The target is the phage portal protein from Dokdonia sinensis, possibly a single domain of it.

Target sequence (residues written without a prefix): MTGYDSNTYVYKIVDGAGGVPRLLQEIILNPKLSLYMDSKQRFKAKTRTGNPLKIGNVKFVAKTTTIEPTLVPIWFSNIGASDYVTPLPSERDEIIQIFNDCQAVVLKYRNLEDENFYVPEFVRFYNKECY

Starting antibody Fv (heavy chain H: and light chain L:, each numbered sequentially): VH: QVQLVQSGAEVKKPGSSVKVSCKASGYTFTKYPMHWVRQAPGQGLEWIGYIYLLADYTEYNQKFKDKATITADESTNTAYMELSSLRSEDTAVYYCARLTTKSNYWGQGTLVTVSS VL: DIQMTQSPSTLSASVGDRVTITCSASSSVYLLHWYQQKPGKAPKLLIYTIDRLASGVPARFSGSGSGTEFTLTISSLQPDDFATYYCHQRNIRSSTFGQGTKVEVK

Predicted starting complex, target first:
């Protein structure tokens, strides 16, 4: 598939989470390391202050609060060859810790800027360059 | 600024339970795991586990799986750790902590004393 | 689970001394951190990821090592440095502290 499109989903058991299956999107399927995703839409209130309006000696300031969605991917992987998946941590160095048995991972990612770290690209690199 | 404020000290009898709270502020509570760590008097640090609400995930040190229950309430930004079947060797200071790679934030600690 | 062993357990030193504390892991560690703790206080992060200095930590502290063997060095001990030091590994399923090294006045 060119990129991922969210059309393929699978039930997975999350290790340590009580055995209830979770429906996850398949992102990368590979015998070494597969990647799955759950997305949560988060809503944040943002308040904006309008320009002051003066009527007589009194100033008025309008405040508008809007609810704005944010989408946060939550990555899951089959760490270890099992039918179970585990949530990947959010930080690059935590992910390197999990896969530090592959020296190529440490060499490539240790000094990468955090804004350039992308989990799907990491998993593709691991599958290509490790074992 | 990130702050973690824990509930006050507790004195408990053997066999009872205790629930320690940790109220977080200054960051998006669900985005980062909240860890629990204990330290018995004169002893080192022991990791108990964490809760990671964004992933609906809780992990425990195997030593504490039958002792500790970690929960959280997103609406109040508060994490909880409950200890069951208390024994004298559970006497310790219990910390909550937000542990990231580059920065750590610790609660002030909660002394739990288990004595007859 | 990864076992973390510090050496020495206690170290007597004078102001100005070079202090070296070692940490040995039962298997390879990348997320290796060093903490300082004073009585009645929560631990304070000194070094993260083997050799990276935490914000606000004096440059006399440094870390080194790789694989299973790691070292915390204080190049010239100051009065504020008498404390207990812990190494710490963190992984998604486990987190292990060393047993601690108390640095005390000689």
């Amino acid at each position: 598939m060119t990129g991922y499109d969210s059309n393929t989903y699978v039930y997975k058991i999350v290790d340590g989470a009580g055995g209830v299956p979770r429906l996850l999107q398949e992102i990368i399927l590979n015998p070494k390391l597969s990647l799955y995703m759950d997305s949560k839409q988060r809503f944040k209130a943002k308040t904006r202050t309008g320009n002051p309006l003066k009527i007589g000696n009194v100033k008025f300031v309008a405040k508008t609060t809007t609810i704005e969605p944010t989408l946060v991917p939550i990555w899951f992987s089959n760490i270890g060859a099992s039918d179970y998946v585990t949530p990947l941590p959010s930080e690059r160095d935590e992910i390197i810790q999990i896969f530090n048995d592959c020296q190529a991972v440490v060499l490539k990612y240790r000094n990468l800027e955090d804004e350039n770290f992308y989990v799907p690209e990491f998993v593709r690199f691991y599958n290509k360059e490790c074992y | 600024q990130v702050q973690l404020v824990q509930s006050g000290a507790e004195v408990k009898k053997p066999g009872s339970s205790v629930k320690v709270s940790c109220k977080a502020s200054g960051y998006t509570f669900t985005k980062y795991p909240m860890h629990w760590v204990r330290q018995a008097p004169g002893q080192g640090l022991e990791w108990i586990g964490y809760i990671y609400l964004l992933a609906d995930y809780t992990e425990y040190n195997q030593k504490f799986k039958d002792k500790a229950t970690i929960t959280a309430d997103e609406s109040t930004n508060t994490a909880y750790m409950e200890l069951s079947s208390l024994r004298s060797e559970d006497t310790a200071v219990y910390y909550c902590a937000r542990l990231t790679t580059k920065s750590n934030y610790w609660g002030q600690g909660t002394l739990v004393t288990v004595s007859s | 689970d990864i076992q973390m062993t510090q050496s020495p357990s206690t170290l007597s030193a004078s102001v100005g001394d070079r202090v070296t504390i070692t940490c040995s892991a039962s298997s390879s560690v990348y997320l290796l951190h060093w903490y300082q703790q004073k009585p009645g206080k929560a631990p304070k992060l000194l070094i993260y990821t083997i050799d990276r200095l935490a914000s606000g930590v004096p440059a006399r502290f440094s870390g080194s090592g790789s694989g299973t063997e790691f070292t915390l060095t204080i190049s010239s001990l100051q009065p504020d440095d008498f404390a207990t030091y812990y190494c710490h590994q963190r992984n998604i399923r486990s987190s292990t502290f060393g047993q601690g090294t108390k640095v005390e006045v000689k």

All structures and binding outcomes here are predictions from computer models of the complex, not measurements.

## Round 1: L:V29T and L:I92Y

L:V29, in CDR-L1, only grazes target residues Q97 and N100, while L:I92, in CDR-L3, packs against T86 and I98. Once L:V29T and L:I92Y are made, the predicted interaction is strengthened, and this becomes the parent sequence.

The threonine remains peripheral, but the tyrosine keeps both contacts and reaches I79, and L:S28 gains a hydrogen bond to N100. The ring may cover more nonpolar surface, though neither mutation is tested alone.

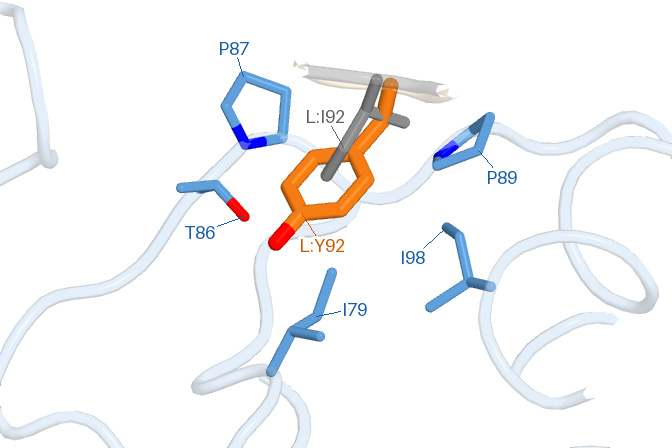
L:I92Y beside I79, T86 and I98, with the old side chain gray, the new one orange and target residues blue. Throughout, dashed lines are the polar contacts of just the one model drawn; the description keeps to bonds found in a majority of the models.

## Round 2: H:Y57K and L:Y30F

H:Y57, in CDR-H2, rests on V14 and P87. L:Y30 packs against D93, I96, Q97 and N100, hydrogen-bonding to D93 and, through its backbone, to Q97. With H:Y57K and L:Y30F, the predicted interface is far worse than the parent's.

The complex cannot be modelled reliably, so the new contacts are unknown. Losing a ring on one chain or a hydroxyl on the other could be responsible.

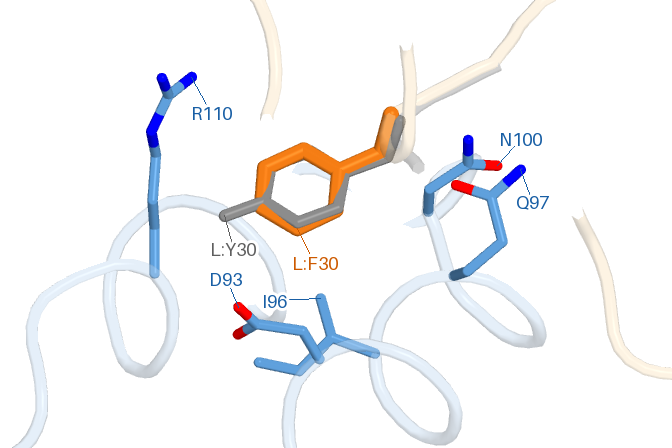
L:Y30F with target residues D93, I96, Q97, N100 and R110.

## Round 3: H:Y52W, H:K102R and L:R52K

H:Y52 has no stable contact, and H:K102, in CDR-H3, brushes D114. L:R52, in CDR-L2, hydrogen-bonds to the R110 backbone but lies near the positive R92. After H:Y52W, H:K102R and L:R52K, the binder is predicted to hold on about as tightly as the parent, which is retained.

The tryptophan packs against P87, L88 and P89. However, H:R102 now sits near R92, and L:K52 makes no lasting contact. Gains and losses may cancel.

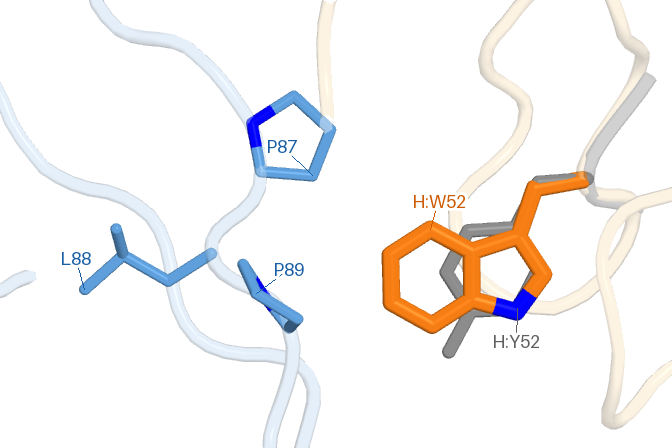
H:Y52W next to target residues P87, L88 and P89.

## Round 4: H:D56N and L:T49I

H:D56 forms salt bridges with R22 and K40, and L:T49 lightly touches D93. Once H:D56N and L:T49I are made, the modelled interaction is undermined, so both are dropped.

The asparagine keeps in touch with R22 through packing and a backbone hydrogen bond, but forms no salt bridge. The isoleucine packs against D93. Removing a complementary charge and placing a hydrocarbon beside a carboxylate are both plausible costs.

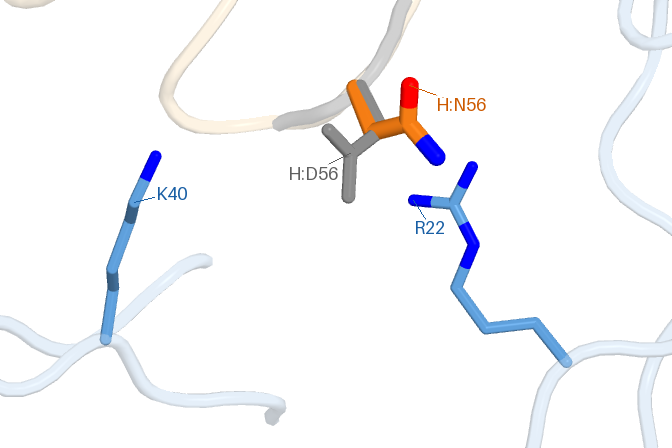
H:D56N with target residues R22 and K40.

## Round 5: L:Q89T

L:Q89, in CDR-L3, makes only marginal contact with Q97. The predicted interface for L:Q89T is better than the parent's, and the mutation is carried forward.

The threonine hydrogen-bonds to Q97, as do L:T29 and the backbone of L:R90. L:N91 gains packing against I98, while L:S28 loses its bond to N100. A shorter polar side chain seems to let both light-chain loops settle around Q97, whose amide can donate and accept hydrogen bonds.

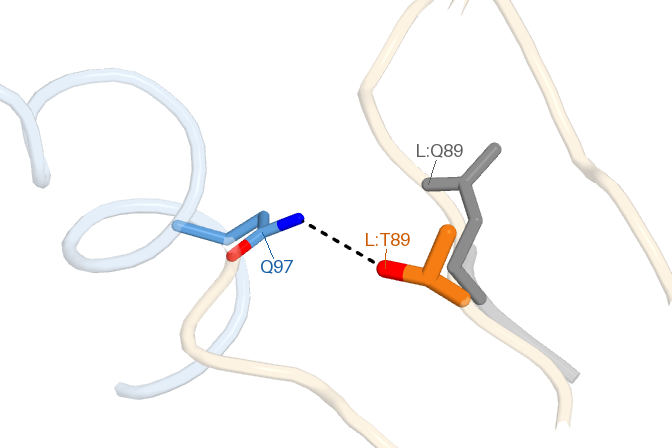
L:Q89T beside target residue Q97.

## Round 6: H:D56E and L:Y30G

In the current parent, H:D56 only skims R22 and K40, while the contacts of L:Y30 extend from D93 to V106 and R110. After H:D56E and L:Y30G, the binder is expected to hold on far more loosely, and the parent stays.

The longer glutamate forms salt bridges with both R22 and K40. Glycine keeps only the backbone bond to Q97, and L:T89 and L:R90 lose their bonds to that residue. Removing the ring probably costs more than the salt bridges return.

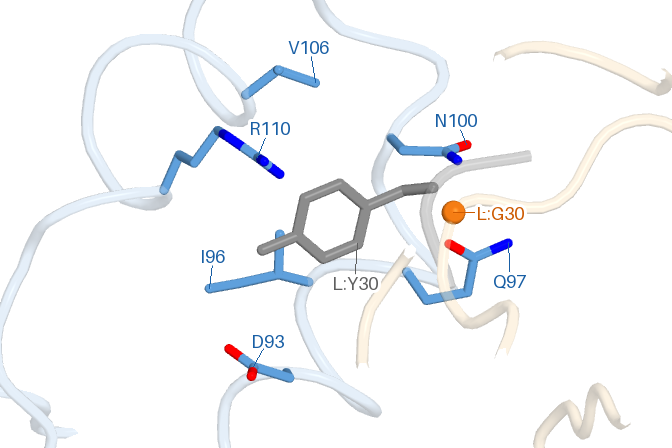
L:Y30G with target residues D93, I96, Q97, N100, V106 and R110.

## Round 7: H:T101A, L:R52D and L:Y92I

H:T101 hydrogen-bonds to E91 through side chain and backbone, and packs against D93. L:R52 bonds to N111 and the R110 backbone, despite nearby positive charges. L:Y92 covers I79, T86 and I98. Once H:T101A, L:R52D and L:Y92I are made, the predicted interaction is severely undermined, and none is kept.

L:D52 gains a salt bridge with R110 but gives up the arginine's hydrogen bonds. The alanine trades the E91 bonds for a backbone bond to E94, the isoleucine misses I79, and L:Y30 loses D93. One better charge pairing apparently cannot offset these scattered losses.

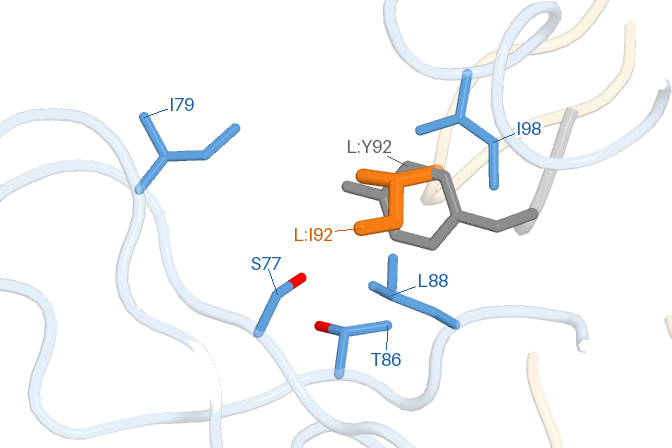
L:Y92I with target residues I79, T86, L88 and I98.

## Round 8: L:Y30R

L:Y30 lies across the target's helical surface, bonding to D93 and Q97. The predicted interface for L:Y30R is far worse than the parent's, so tyrosine stays.

In a shifted pose, the arginine packs only against D101. L:L31 loses its backbone bond to Q97, and L:D51 its salt bridge with R110. This single mutation suggests that the tyrosine anchors its neighbors, a role a flexible, charged side chain fills poorly.

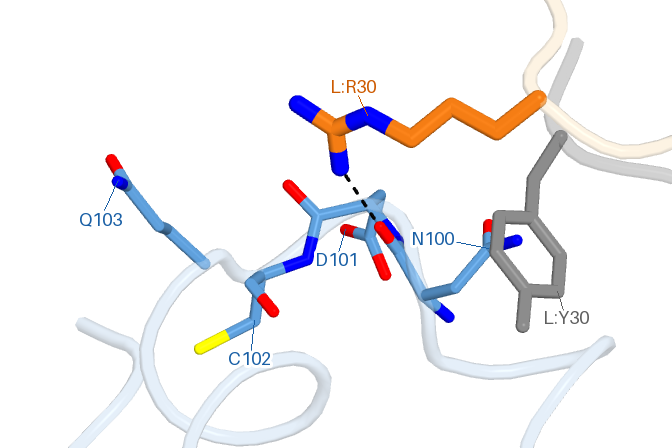
L:Y30R near N100, D101, C102 and Q103, with the old binder laid onto the new pose.

## Round 9: H:A55I

H:A55, in CDR-H2, packs against P87 and bonds to R22 through its backbone. After H:A55I, the binder is predicted to hold on more loosely than the parent, and the mutation is discarded.

The isoleucine keeps both contacts and adds I74, while H:L54 reaches V72. Farther away, H:T101 loses its bonds to E91 and L:Y30 loses V106. The extra bulk may nudge the whole binder, improving local packing at the expense of distant contacts.

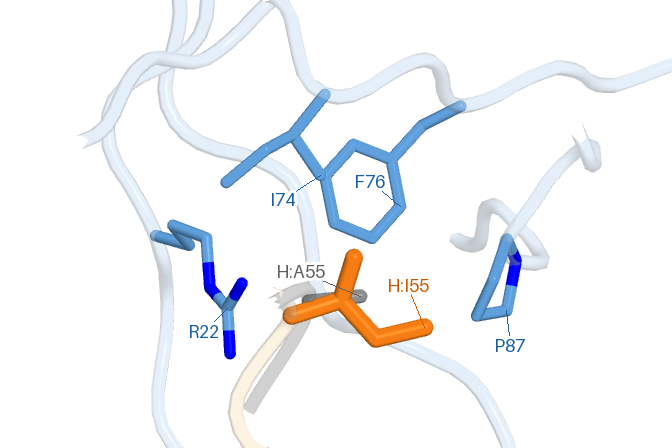
H:A55I among target residues R22, I74, F76 and P87.

## Round 10: H:D56L and L:R90L

H:D56 sits loosely by R22 and K40. L:R90 forms a salt bridge with E94 and a backbone bond to Q97. Once H:D56L and L:R90L are made, the computed interaction is greatly weakened, leaving the parent in place.

Both leucines make only glancing contact. L:T89 loses its bond to Q97, and L:N91 its packing against Q97 and I98. Leucine cannot pair with charged partners, and the disruption across CDR-L3 points to L:R90L as the likelier cause.

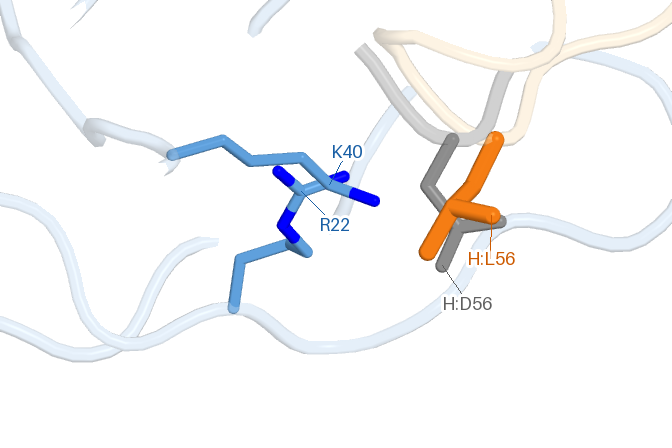
H:D56L with target residues R22 and K40.

## Round 11: H:T28D, H:K31S and H:Y52W

In CDR-H1, H:T28 has no stable contact and H:K31 brushes S90. H:Y52 now grazes L88 and S90. The predicted interface for H:T28D, H:K31S and H:Y52W together is better, making this the new parent sequence.

The tryptophan again packs against P87, L88 and P89. The aspartate just reaches K44, and the serine has no steady partner. L:R52 gains a salt bridge with D93, and L:Y92 reaches P89. A broad indole suits a proline-rich surface, and round 3's other mutations may have masked that benefit, but the CDR-H1 changes could also contribute.

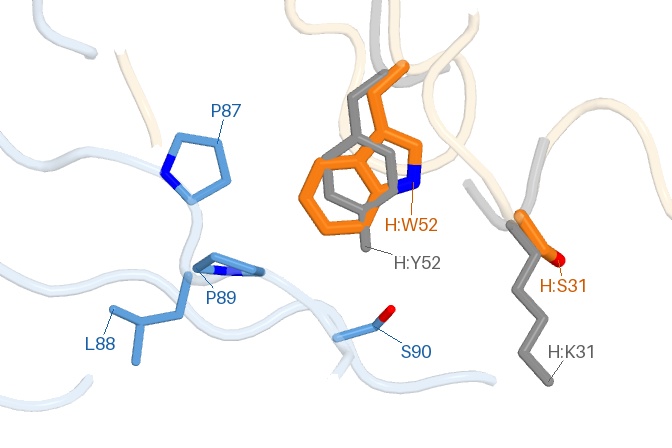
H:Y52W and H:K31S with target residues P87, L88, P89 and S90.

## Round 12: H:D28T, H:T101Y and L:R90I

H:D28 lightly touches K44, H:T101 bonds to E91 and packs against D93, and L:R90 engages E94 and Q97. After H:D28T, H:T101Y and L:R90I, the binder is predicted to hold on far more loosely, so all three are dropped.

No dependable pose emerges, leaving the cause uncertain. Tyrosine may be too large for the threonine's place, and isoleucine cannot form the salt bridge with E94.

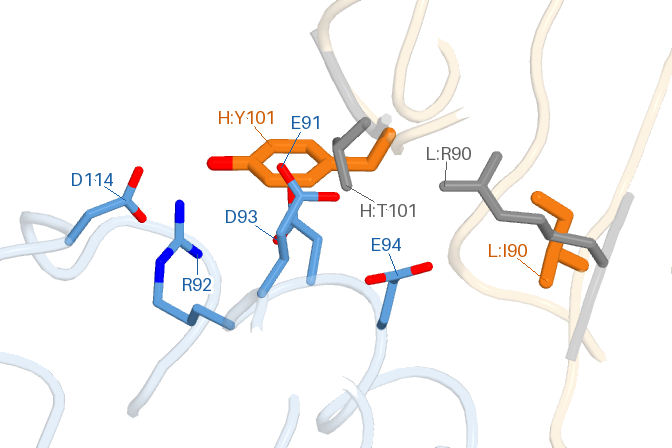
H:T101Y and L:R90I near E91, R92, D93 and E94, with the variant laid onto the earlier design's pose.

## Round 13: H:L54I, L:L31E and L:D51P

H:L54 packs against K40 and I74. L:L31 packs against D93, E94 and Q97, and L:D51 forms a salt bridge with R110. Once H:L54I, L:L31E and L:D51P are made, the predicted interaction is undermined, and the parent is retained.

The isoleucine adds R42 and V72. The glutamate keeps the leucine's contacts and bonds to the E94 backbone, but brings like charges together, while the proline loses R110. The light-chain charge changes probably outweigh the added packing.

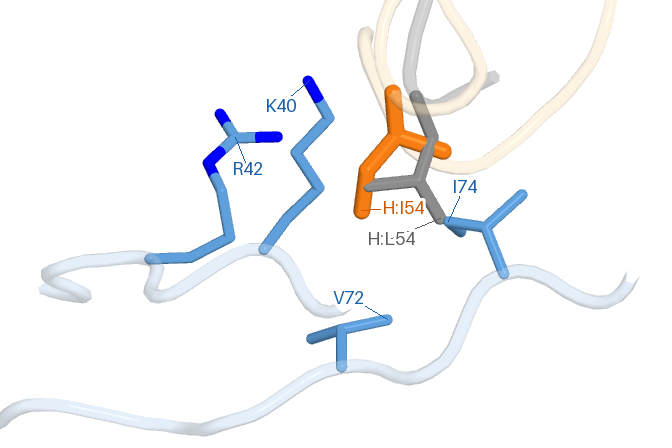
H:L54I with target residues K40, R42, V72 and I74.

## Round 14: H:L54Y, H:T101K and L:R52D

H:L54 rests on K40 and I74, and H:T101 on E91 and D93. L:R52 pairs with D93 and bonds to R110 and N111. With H:L54Y, H:T101K and L:R52D, the predicted interface is worse than the parent's, and none is kept.

The tyrosine adds packing and hydrogen bonds around K40 and V72, and H:D56 regains its salt bridges. The lysine pairs with D93 but approaches R92 and loses the side-chain bond to E91. L:D52 has no stable partner, and L:Y30 loses Q97, N100 and V106 packing. Heavy-chain gains again seem to come with a weaker light-chain fit.

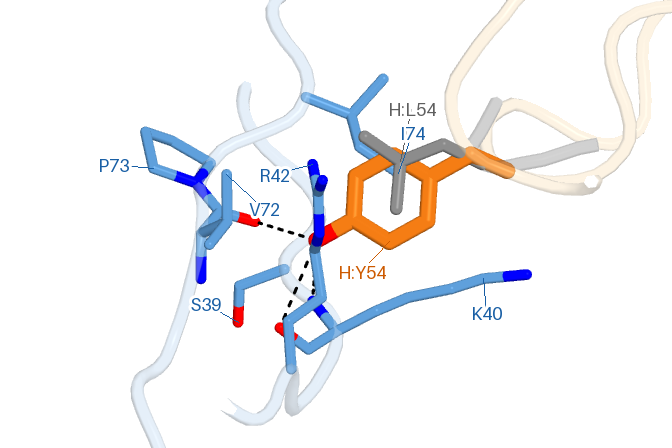
H:L54Y with target residues K40, R42, V72 and I74.

## What the predictions favor

The best design comes from round 11 and carries H:T28D, H:K31S, H:Y52W, L:V29T, L:Q89T and L:I92Y. Its interface is modelled with confidence, and its predicted binding is far better than that of the starting antibody.

Final sequence: VH: QVQLVQSGAEVKKPGSSVKVSCKASGYDFTSYPMHWVRQAPGQGLEWIGYIWLLADYTEYNQKFKDKATITADESTNTAYMELSSLRSEDTAVYYCARLTTKSNYWGQGTLVTVSS VL: DIQMTQSPSTLSASVGDRVTITCSASSSTYLLHWYQQKPGKAPKLLIYTIDRLASGVPARFSGSGSGTEFTLTISSLQPDDFATYYCHTRNYRSSTFGQGTKVEVK

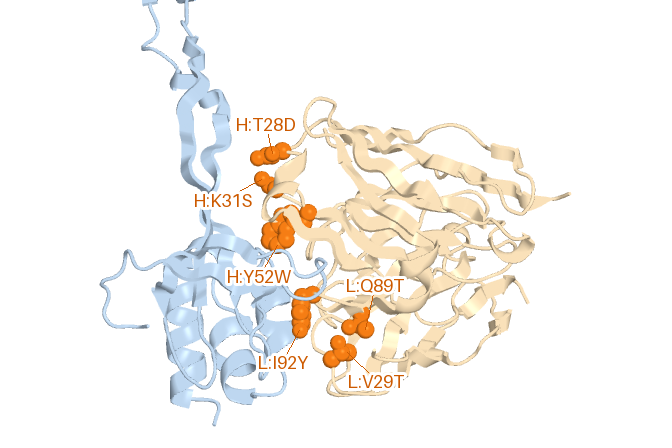
The whole final complex, with the target pale blue, the binder pale orange and side chains that differ from the start as orange spheres.

The predictions favor a light chain fitted closely to the helix around D93 and Q97, with tyrosine at L:30 and a small hydrogen-bonding side chain at L:89. Single mutations support both choices. The best design also pairs L:R90 with E94, L:D51 with R110, L:R52 with D93 and H:T101 with E91, although these are only ever changed alongside other positions.

The nonpolar surface around I79, P87 and P89 appears to suit large aromatics at L:92, H:52 and H:57, with a small residue at H:55. An acid at H:56 complements R22 and K40, though its salt bridges come and go.

The models disfavor replacing L:Y30, adding bulk at H:55, putting hydrocarbons in place of charge partners and placing an acid beside E94. Above all, new local contacts tend not to pay when the network around D93 and Q97 loosens.